Client: The site is a stretch of greasy helical surface, bordered by arginines and a loop carrying asparagine. A binder has to cover the hydrocarbon without stranding those polar groups. The target is a Fic family protein from Burkholderiales, and the binder is a nanobody, numbered sequentially along its chain.

Target: MKLRDLLENTRYQIENHVFDPDEVAVRFHHQLVLIHGFPNGNGRHARLMADLLIMRLGRPRLTWGSASASLNPAGAIREKYLIALRAGDQGQIDGLIEFARS

Starting nanobody: QVQLQESGGGLVQAGGSLRLSCAASGNTDHIFSMGWYRQAPGKEREFVASIILGVLTDYADSVKGRFTISRDNAKNTVYLQMNSLKPEDTAVYYCAVLRIDSGNPFRLYEYWGQGTQVTVSS

Modelled complex:
Amino acid sequence: MKLRDLLENTRYQIENHVFDPDEVAVRFHHQLVLIHGFPNGNGRHARLMADLLIMRLGRPRLTWGSASASLNPAGAIREKYLIALRAGDQGQIDGLIEFARS
Amino acid sequence: QVQLQESGGGLVQAGGSLRLSCAASGNTDHIFSMGWYRQAPGKEREFVASIILGVLTDYADSVKGRFTISRDNAKNTVYLQMNSLKPEDTAVYYCAVLRIDSGNPFRLYEYWGQGTQVTVSS
């Protein structure tokens, strides 16, 4: 899937209320990672666009495992994030949604 | 590279209306948001309005209820409908675009127009 298609699909989901706002933002993040791979060293920027979307949808910022700073170093929090991402690859997005609010 | 061209500025009496337009050209794929900022003489540039993905709008408190931002989904053009104009709205209005980098989707590029003058007389 190309980035243009992701932007168009996300617009459609928003306009037609296809998903809860949390799910829209988290699916956008997940698809962005799938299209371009997980970037080295800039986890904060990877979550930035999802955080912008969720705030414009009228929801509090996502916490991404109790604050964004904890995803850069290796550890239990990063492992939970990666497990949730891989479940999303298999079509199970609920884990990633739960992580993004944890 | 994205080039932005604003138009629609001018002189208008208080209480009047203007519609600003901003046309984006060049590498316009992957535009994440488009918006408007303004700068009055002697003041810092301030946020006016933005639209994410052509659907999610945000406004500065000072213009909420009076200004409406919209985007032509078929074109790369954003509009600012300004109603109930006040002398305090006098400023140069700048169009701004955030574009996602095609090689690194976690990098945003910011582009600015040259500005269009809006003058509201009492």

Consultant: Everything I say about structure or binding is a model's prediction, with no bench measurement behind it. Each mutant is compared with the parent, meaning the best design so far.

Client: What does F106A do? In CDR3, F106 lies against the target's L32, V33, P39, H45 and A46.

Consultant: It scores above the starting design and becomes the parent. A106 touches target H36 and makes a backbone hydrogen bond to N42, while binder P105 leaves H36. A small side chain probably lets the backbone approach N42.

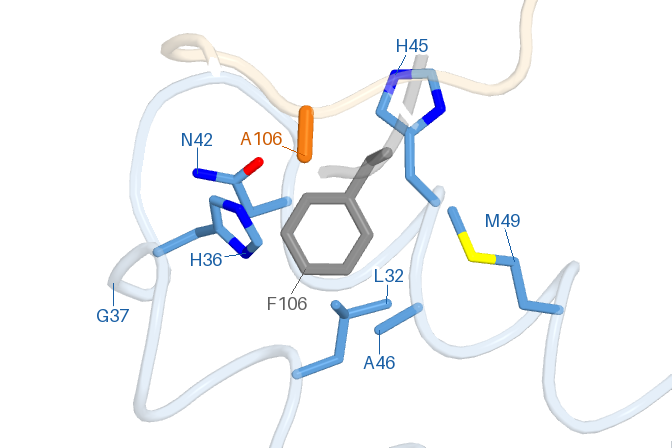
F106A, with the old side chain gray, the new one orange, and target residues including H36, N42 and H45 blue. Dashes in these pictures mark polar contacts in a single prediction; a bond that most other predictions lack is treated as absent in the text.

Client: And A106Y, replacing that alanine beside target H36 and N42?

Consultant: That scores below the parent. Tyrosine recovers most of the phenylalanine's packing and adds hydrogen bonds to target L32, V33, G37 and H45, but loses the N42 bond. How the loop sits may matter more than how much it touches.

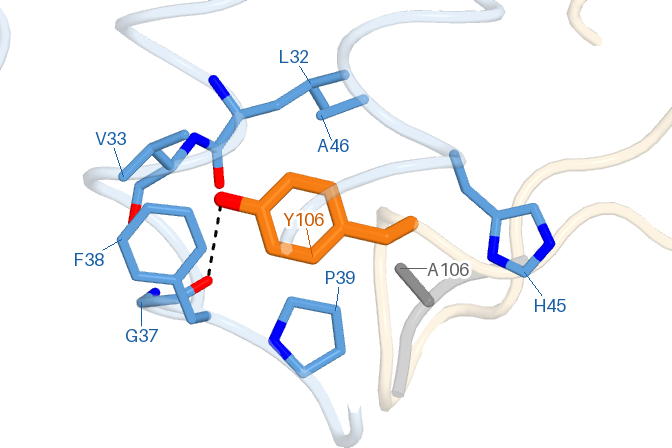
A106Y with target L32, V33, G37, P39 and H45.

Client: In CDR2, binder L53 rests on target L7 and T10. What about L53Y?

Consultant: It scores far below the parent, and no reliable binding arrangement emerges. The ring may be too bulky for a spot that accommodates leucine.

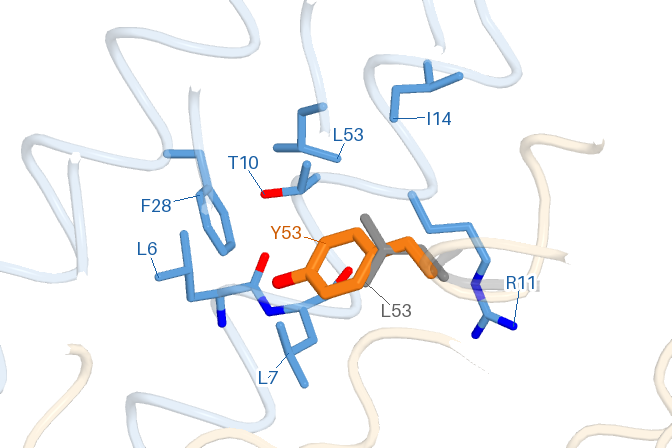
L53Y laid onto the parent's pose, near target L7 and T10.

Client: H30G removes a CDR1 side chain that contacts target L3 and R4. How does it fare?

Consultant: This mutant scores above the parent, so H30G is carried forward with F106A. G30 only grazes target L3 and L7. Binder D29 settles against target R4, D101 gains a backbone hydrogen bond to target H36, and F32 leaves target L53. Removing the ring may let the nanobody reseat itself.

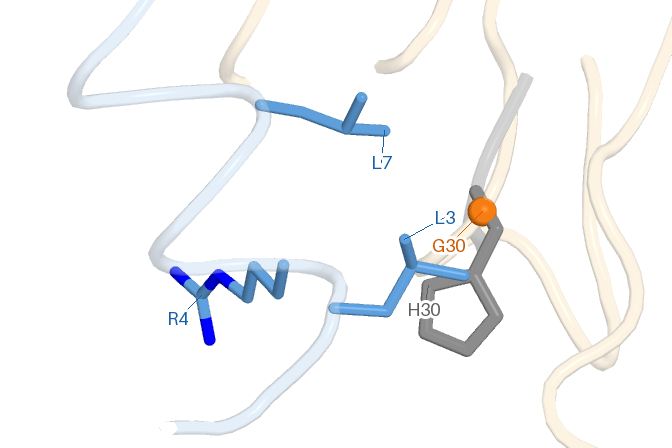
H30G with target L3, R4 and L7.

Client: Take G54D/I100L/G103R. G54 has no steady contact, I100 sits on target L3 and M49, and G103 brushes target H36.

Consultant: Together they score far below the parent. D54 forms a salt bridge with target R11, L100 keeps the same partners, and R103 finds none. Binder N104 loses its hydrogen bonds to target N40 and N42, and D29 comes off target R4. Those losses may outweigh the bridge, but no single swap can be blamed.

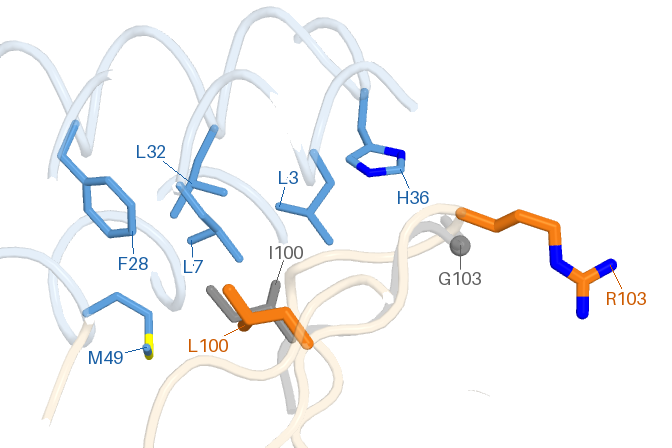
I100L and G103R with target L3, H36 and M49.

Client: What about G103R alone, at that light touch on target H36?

Consultant: It scores below the parent. The backbones of binder R103 and S102 now bond to H36 in place of D101, and N104 again loses both asparagine partners. Glycine may permit a turn that residues with side chains distort.

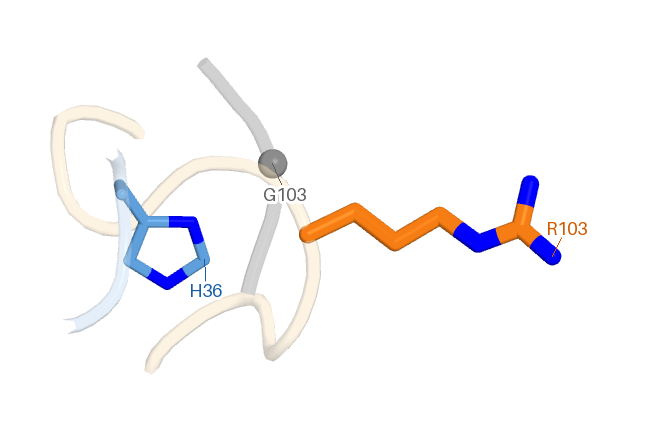
G103R with target H36.

Client: Consider G30F/F32L/L56R. G30 skims target L3 and L7, F32 meets target F28 and M49, and binder L56 lies on target I14, R56 and L57.

Consultant: The combination scores far below the parent and cannot be placed with confidence. Arginine in a greasy patch beside another arginine is one suspect, but crowding at position 30 or lost packing at 32 could also contribute.

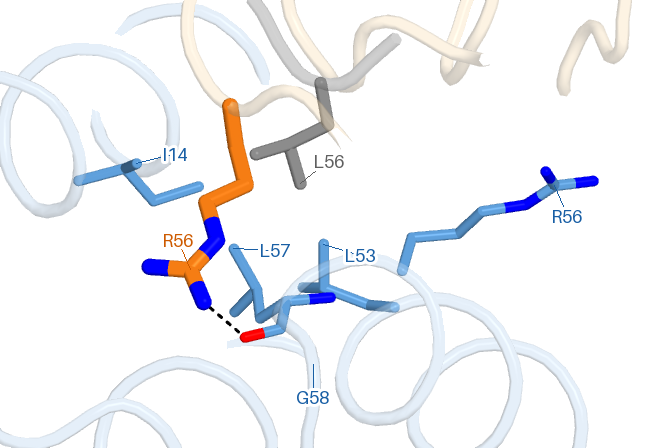
L56R with target I14, R56 and L57.

Client: And I100L by itself, where isoleucine covers target L3 and M49?

Consultant: That one scores below the parent. Leucine covers the same pair, but binder D101 and N104 lose their hydrogen bonds to the target. Moving the side chain's branch point seems to shift the neighbouring loop.

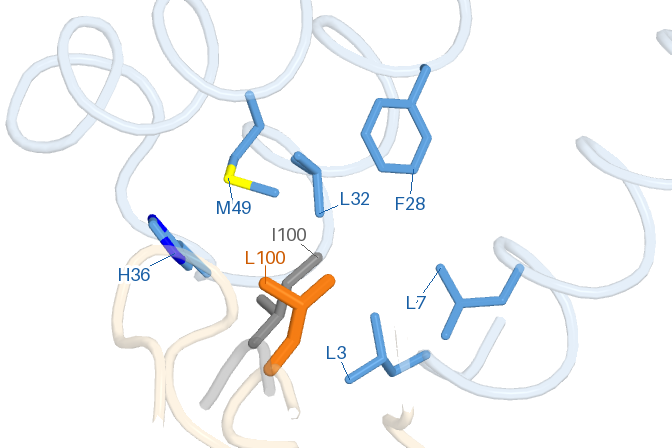
I100L with target L3, F28 and M49.

Client: How about T57G/I100L/D101N? T57 has no stable partner, I100 touches target L3 and M49, and D101's backbone bonds to target H36.

Consultant: It scores far above the parent, and all three swaps are kept. L100 and N101 preserve the old contacts. Binder S50 and L56 gain backbone hydrogen bonds with target R56, which G57 just touches, and S102 reaches target L3. Since I100L alone scores lower, the gain presumably needs T57G, D101N or both, perhaps through a more pliable CDR2 or the removal of a charge.

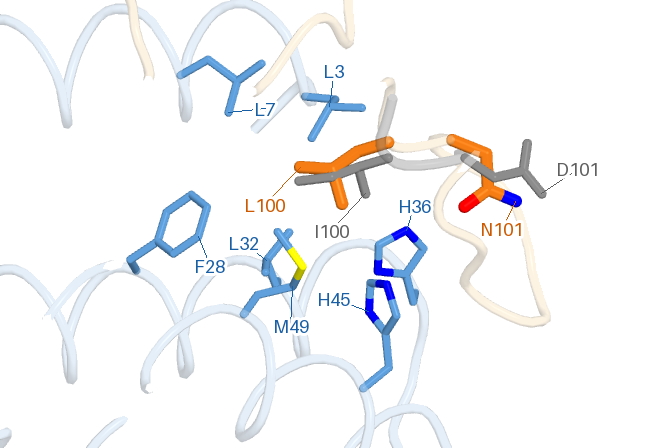
I100L and D101N with target L3, H36 and M49.

Client: What happens with I31L/S50R/G57S? I31 grazes target L7, S50 hydrogen-bonds to target R56, and G57 brushes that arginine.

Consultant: This scores below the new parent. L31 still grazes L7, but R50 and S57 have no steady contact, and binder L56 loses its backbone bond. Binder D29 and D58 gain salt bridges to target R4 and R56 respectively, which apparently fail to make up for the lost hydrogen bonds.

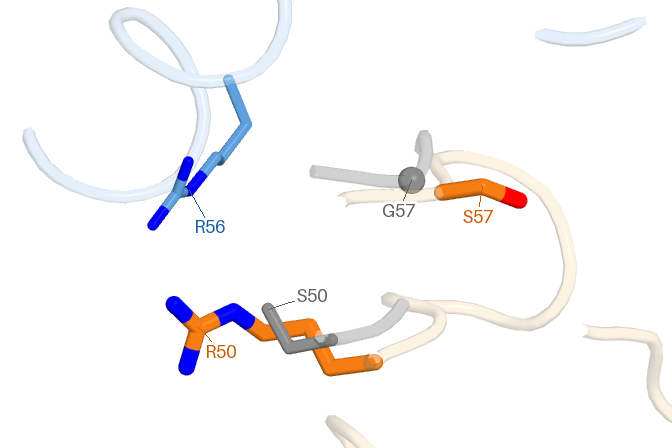
S50R and G57S with target R56.

Client: And I31L/S50N/L100F? I31 is near target L7, S50 bonds to target R56, and L100 rests on target L3 and M49.

Consultant: The mutant scores far below the parent. L31 changes little, N50 keeps a bond to R56, and F100 additionally reaches target L7 and F28. However, binder N101, S102 and N104 lose their holds on target H36, L3 and N40 respectively. The ring may displace CDR3, though its effect isn't isolated.

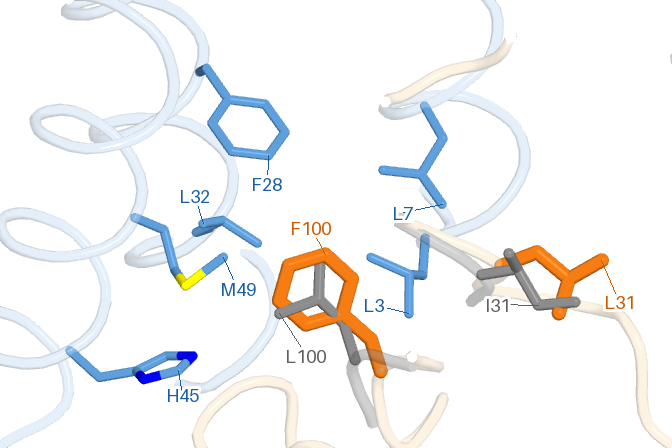
L100F and I31L with target L3, L7, F28 and M49.

Client: What does G103S do to the glycine that skims target H36?

Consultant: It scores far below the parent. As with arginine, backbone bonding to H36 moves from binder position 101 to 102 and 103. N104 loses target N40, and S50 loses its backbone bond with target R56. Two very different replacements cause a similar shift, suggesting that the turn needs glycine's flexibility.

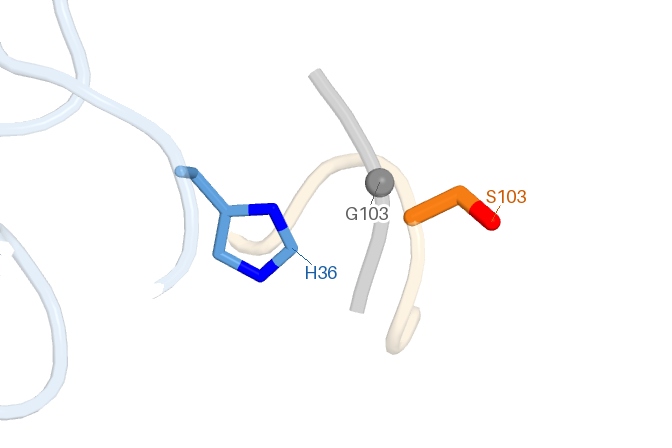
G103S with target H36.

Client: Binder L56 contacts target I14, R56 and L57, with a backbone bond to R56. What about L56I?

Consultant: The isomer scores far below the parent. It touches the same residues, but the backbone bonds linking binder positions 50 and 56 to target R56 disappear. Branching next to the main chain probably disturbs their geometry.

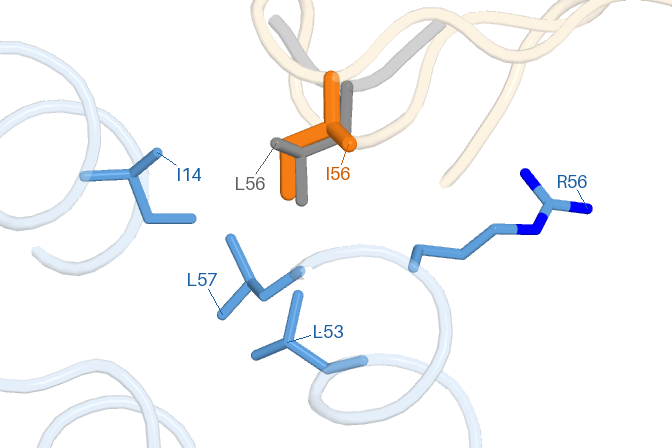
L56I with target I14, R56 and L57.

Client: How does A106Y fare on this parent, where alanine touches target H36 and H45 and bonds to N42?

Consultant: Here it scores far below. Tyrosine lies against target N40 and G41 and bonds to N40's backbone, while binder N104 loses both its hydrogen bonds. Again, a ring seems to keep the loop from engaging target N42.

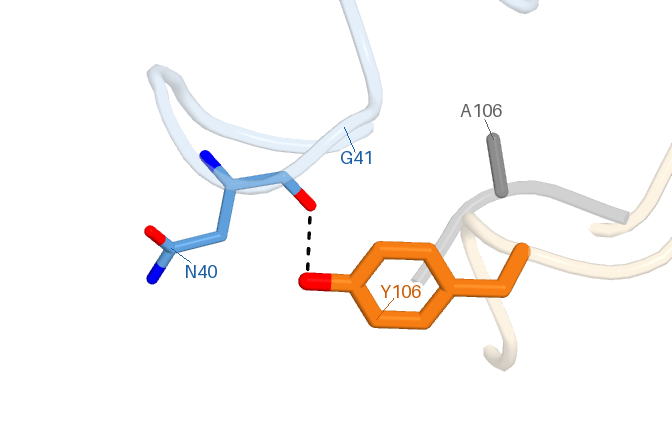
A106Y with target N40 and G41, the old binder laid onto the new pose.

Client: Take D29I/D58Q/N104Y. D29 leans on target R4, D58 brushes target R56, and N104 bonds to target N40 and N42.

Consultant: That set scores below the parent. I29 still meets R4, and Q58 packs against R56 and hydrogen-bonds to it. Y104 contacts target P39 and N42 without the asparagine's hydrogen bonds, a plausible cost that can't be separated from the other swaps.

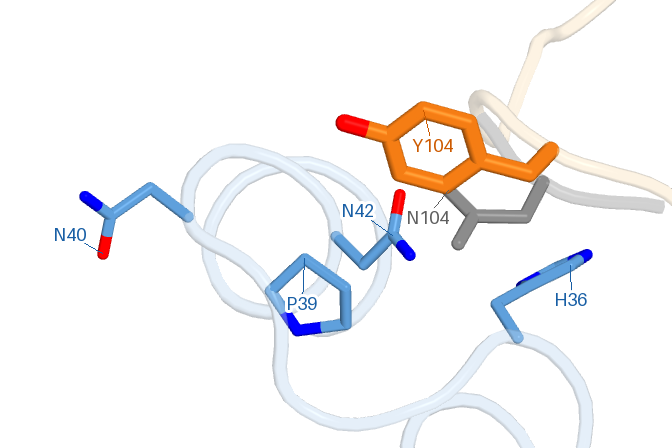
N104Y with target P39, N40 and N42.

Client: And L56W, at the leucine lying on target I14, R56 and L57?

Consultant: It scores far below the parent, with no dependable placement on the target. The indole is probably too large for this patch.

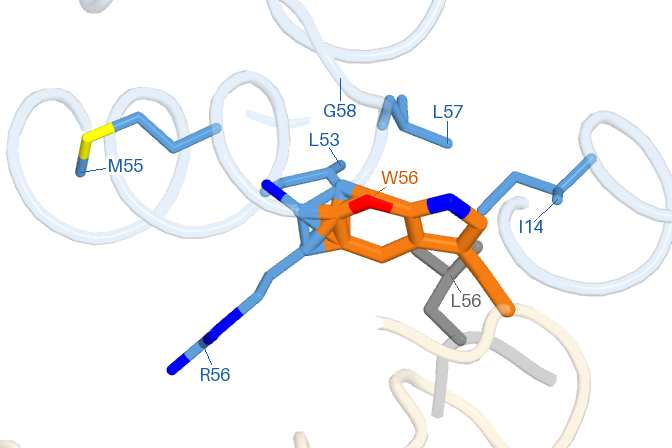
L56W with target I14, R56 and L57.

Client: What of D58M/S102N/N104D? D58 grazes target R56, S102 touches target L3, and N104 bonds to target N40 and N42.

Consultant: These score far below the parent, and the complex is too uncertain for contacts to explain why. Aspartate lacks asparagine's side-chain hydrogen bond donor, which might matter, but any of the swaps could be responsible.

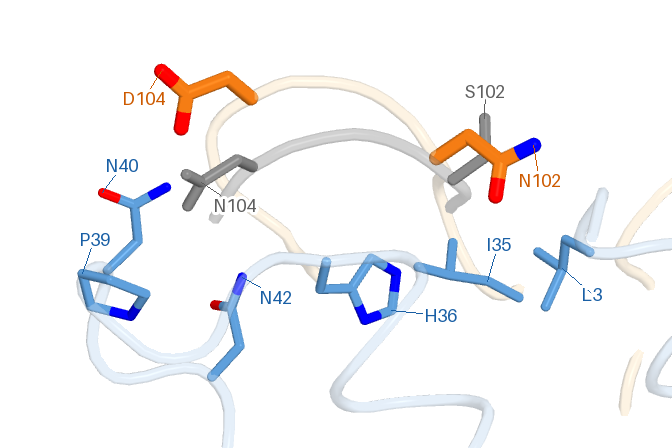
N104D and S102N with target L3, N40 and N42.

Client: And S102A, where serine sits against target L3?

Consultant: It scores about level with the parent, which stays. Alanine keeps the L3 contact, and binder G103 gains a backbone bond to target H36. The hydroxyl appears dispensable.

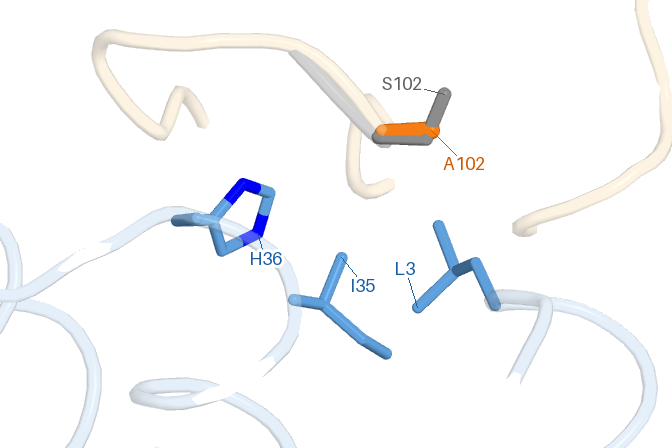
S102A with target L3, I35 and H36.

Client: Which design comes out best overall?

Consultant: H30G/T57G/I100L/D101N/F106A, which scores far above the start and has a confidently predicted interface.

Its sequence: QVQLQESGGGLVQAGGSLRLSCAASGNTDGIFSMGWYRQAPGKEREFVASIILGVLGDYADSVKGRFTISRDNAKNTVYLQMNSLKPEDTAVYYCAVLRLNSGNPARLYEYWGQGTQVTVSS

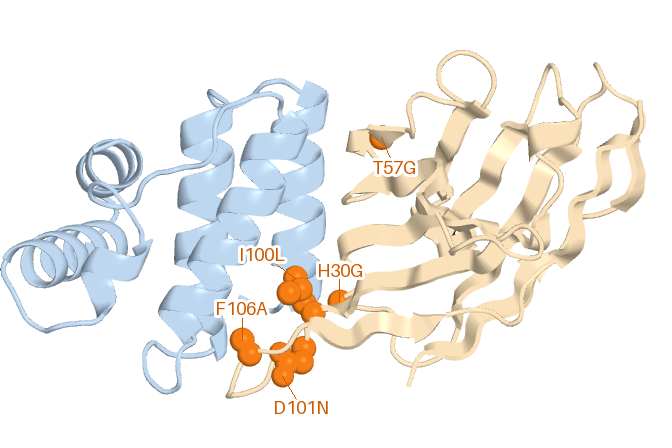
The whole final complex, with the target pale blue, the binder pale orange and side chains that differ from the start as orange spheres.

Client: So what does this target want from a binder?

Consultant: The predictions favor closely fitted hydrophobic side chains on the helices: binder L53 on target L7 and T10, binder L56 on target I14, R56 and L57, and binder L100, alongside G57 and N101, on target L3 and M49. Binder F32, I52, V55 and L108 extend that surface, though none is varied alone.

They also favor hydrogen bonds, many involving backbone: binder S50 and L56 with target R56, N101 with target H36, N104 with target N40 and N42, and A106 with target N42. Small residues seem to allow that fit, so keep glycine at 30 and 103, alanine at 106, and serine or alanine at 102.

Avoid aromatic rings at binder positions 53, 56 and 106, and branching near the backbone at 56. Be wary of extra packing or a new salt bridge when it costs the hydrogen bonds that appear to seat the loops.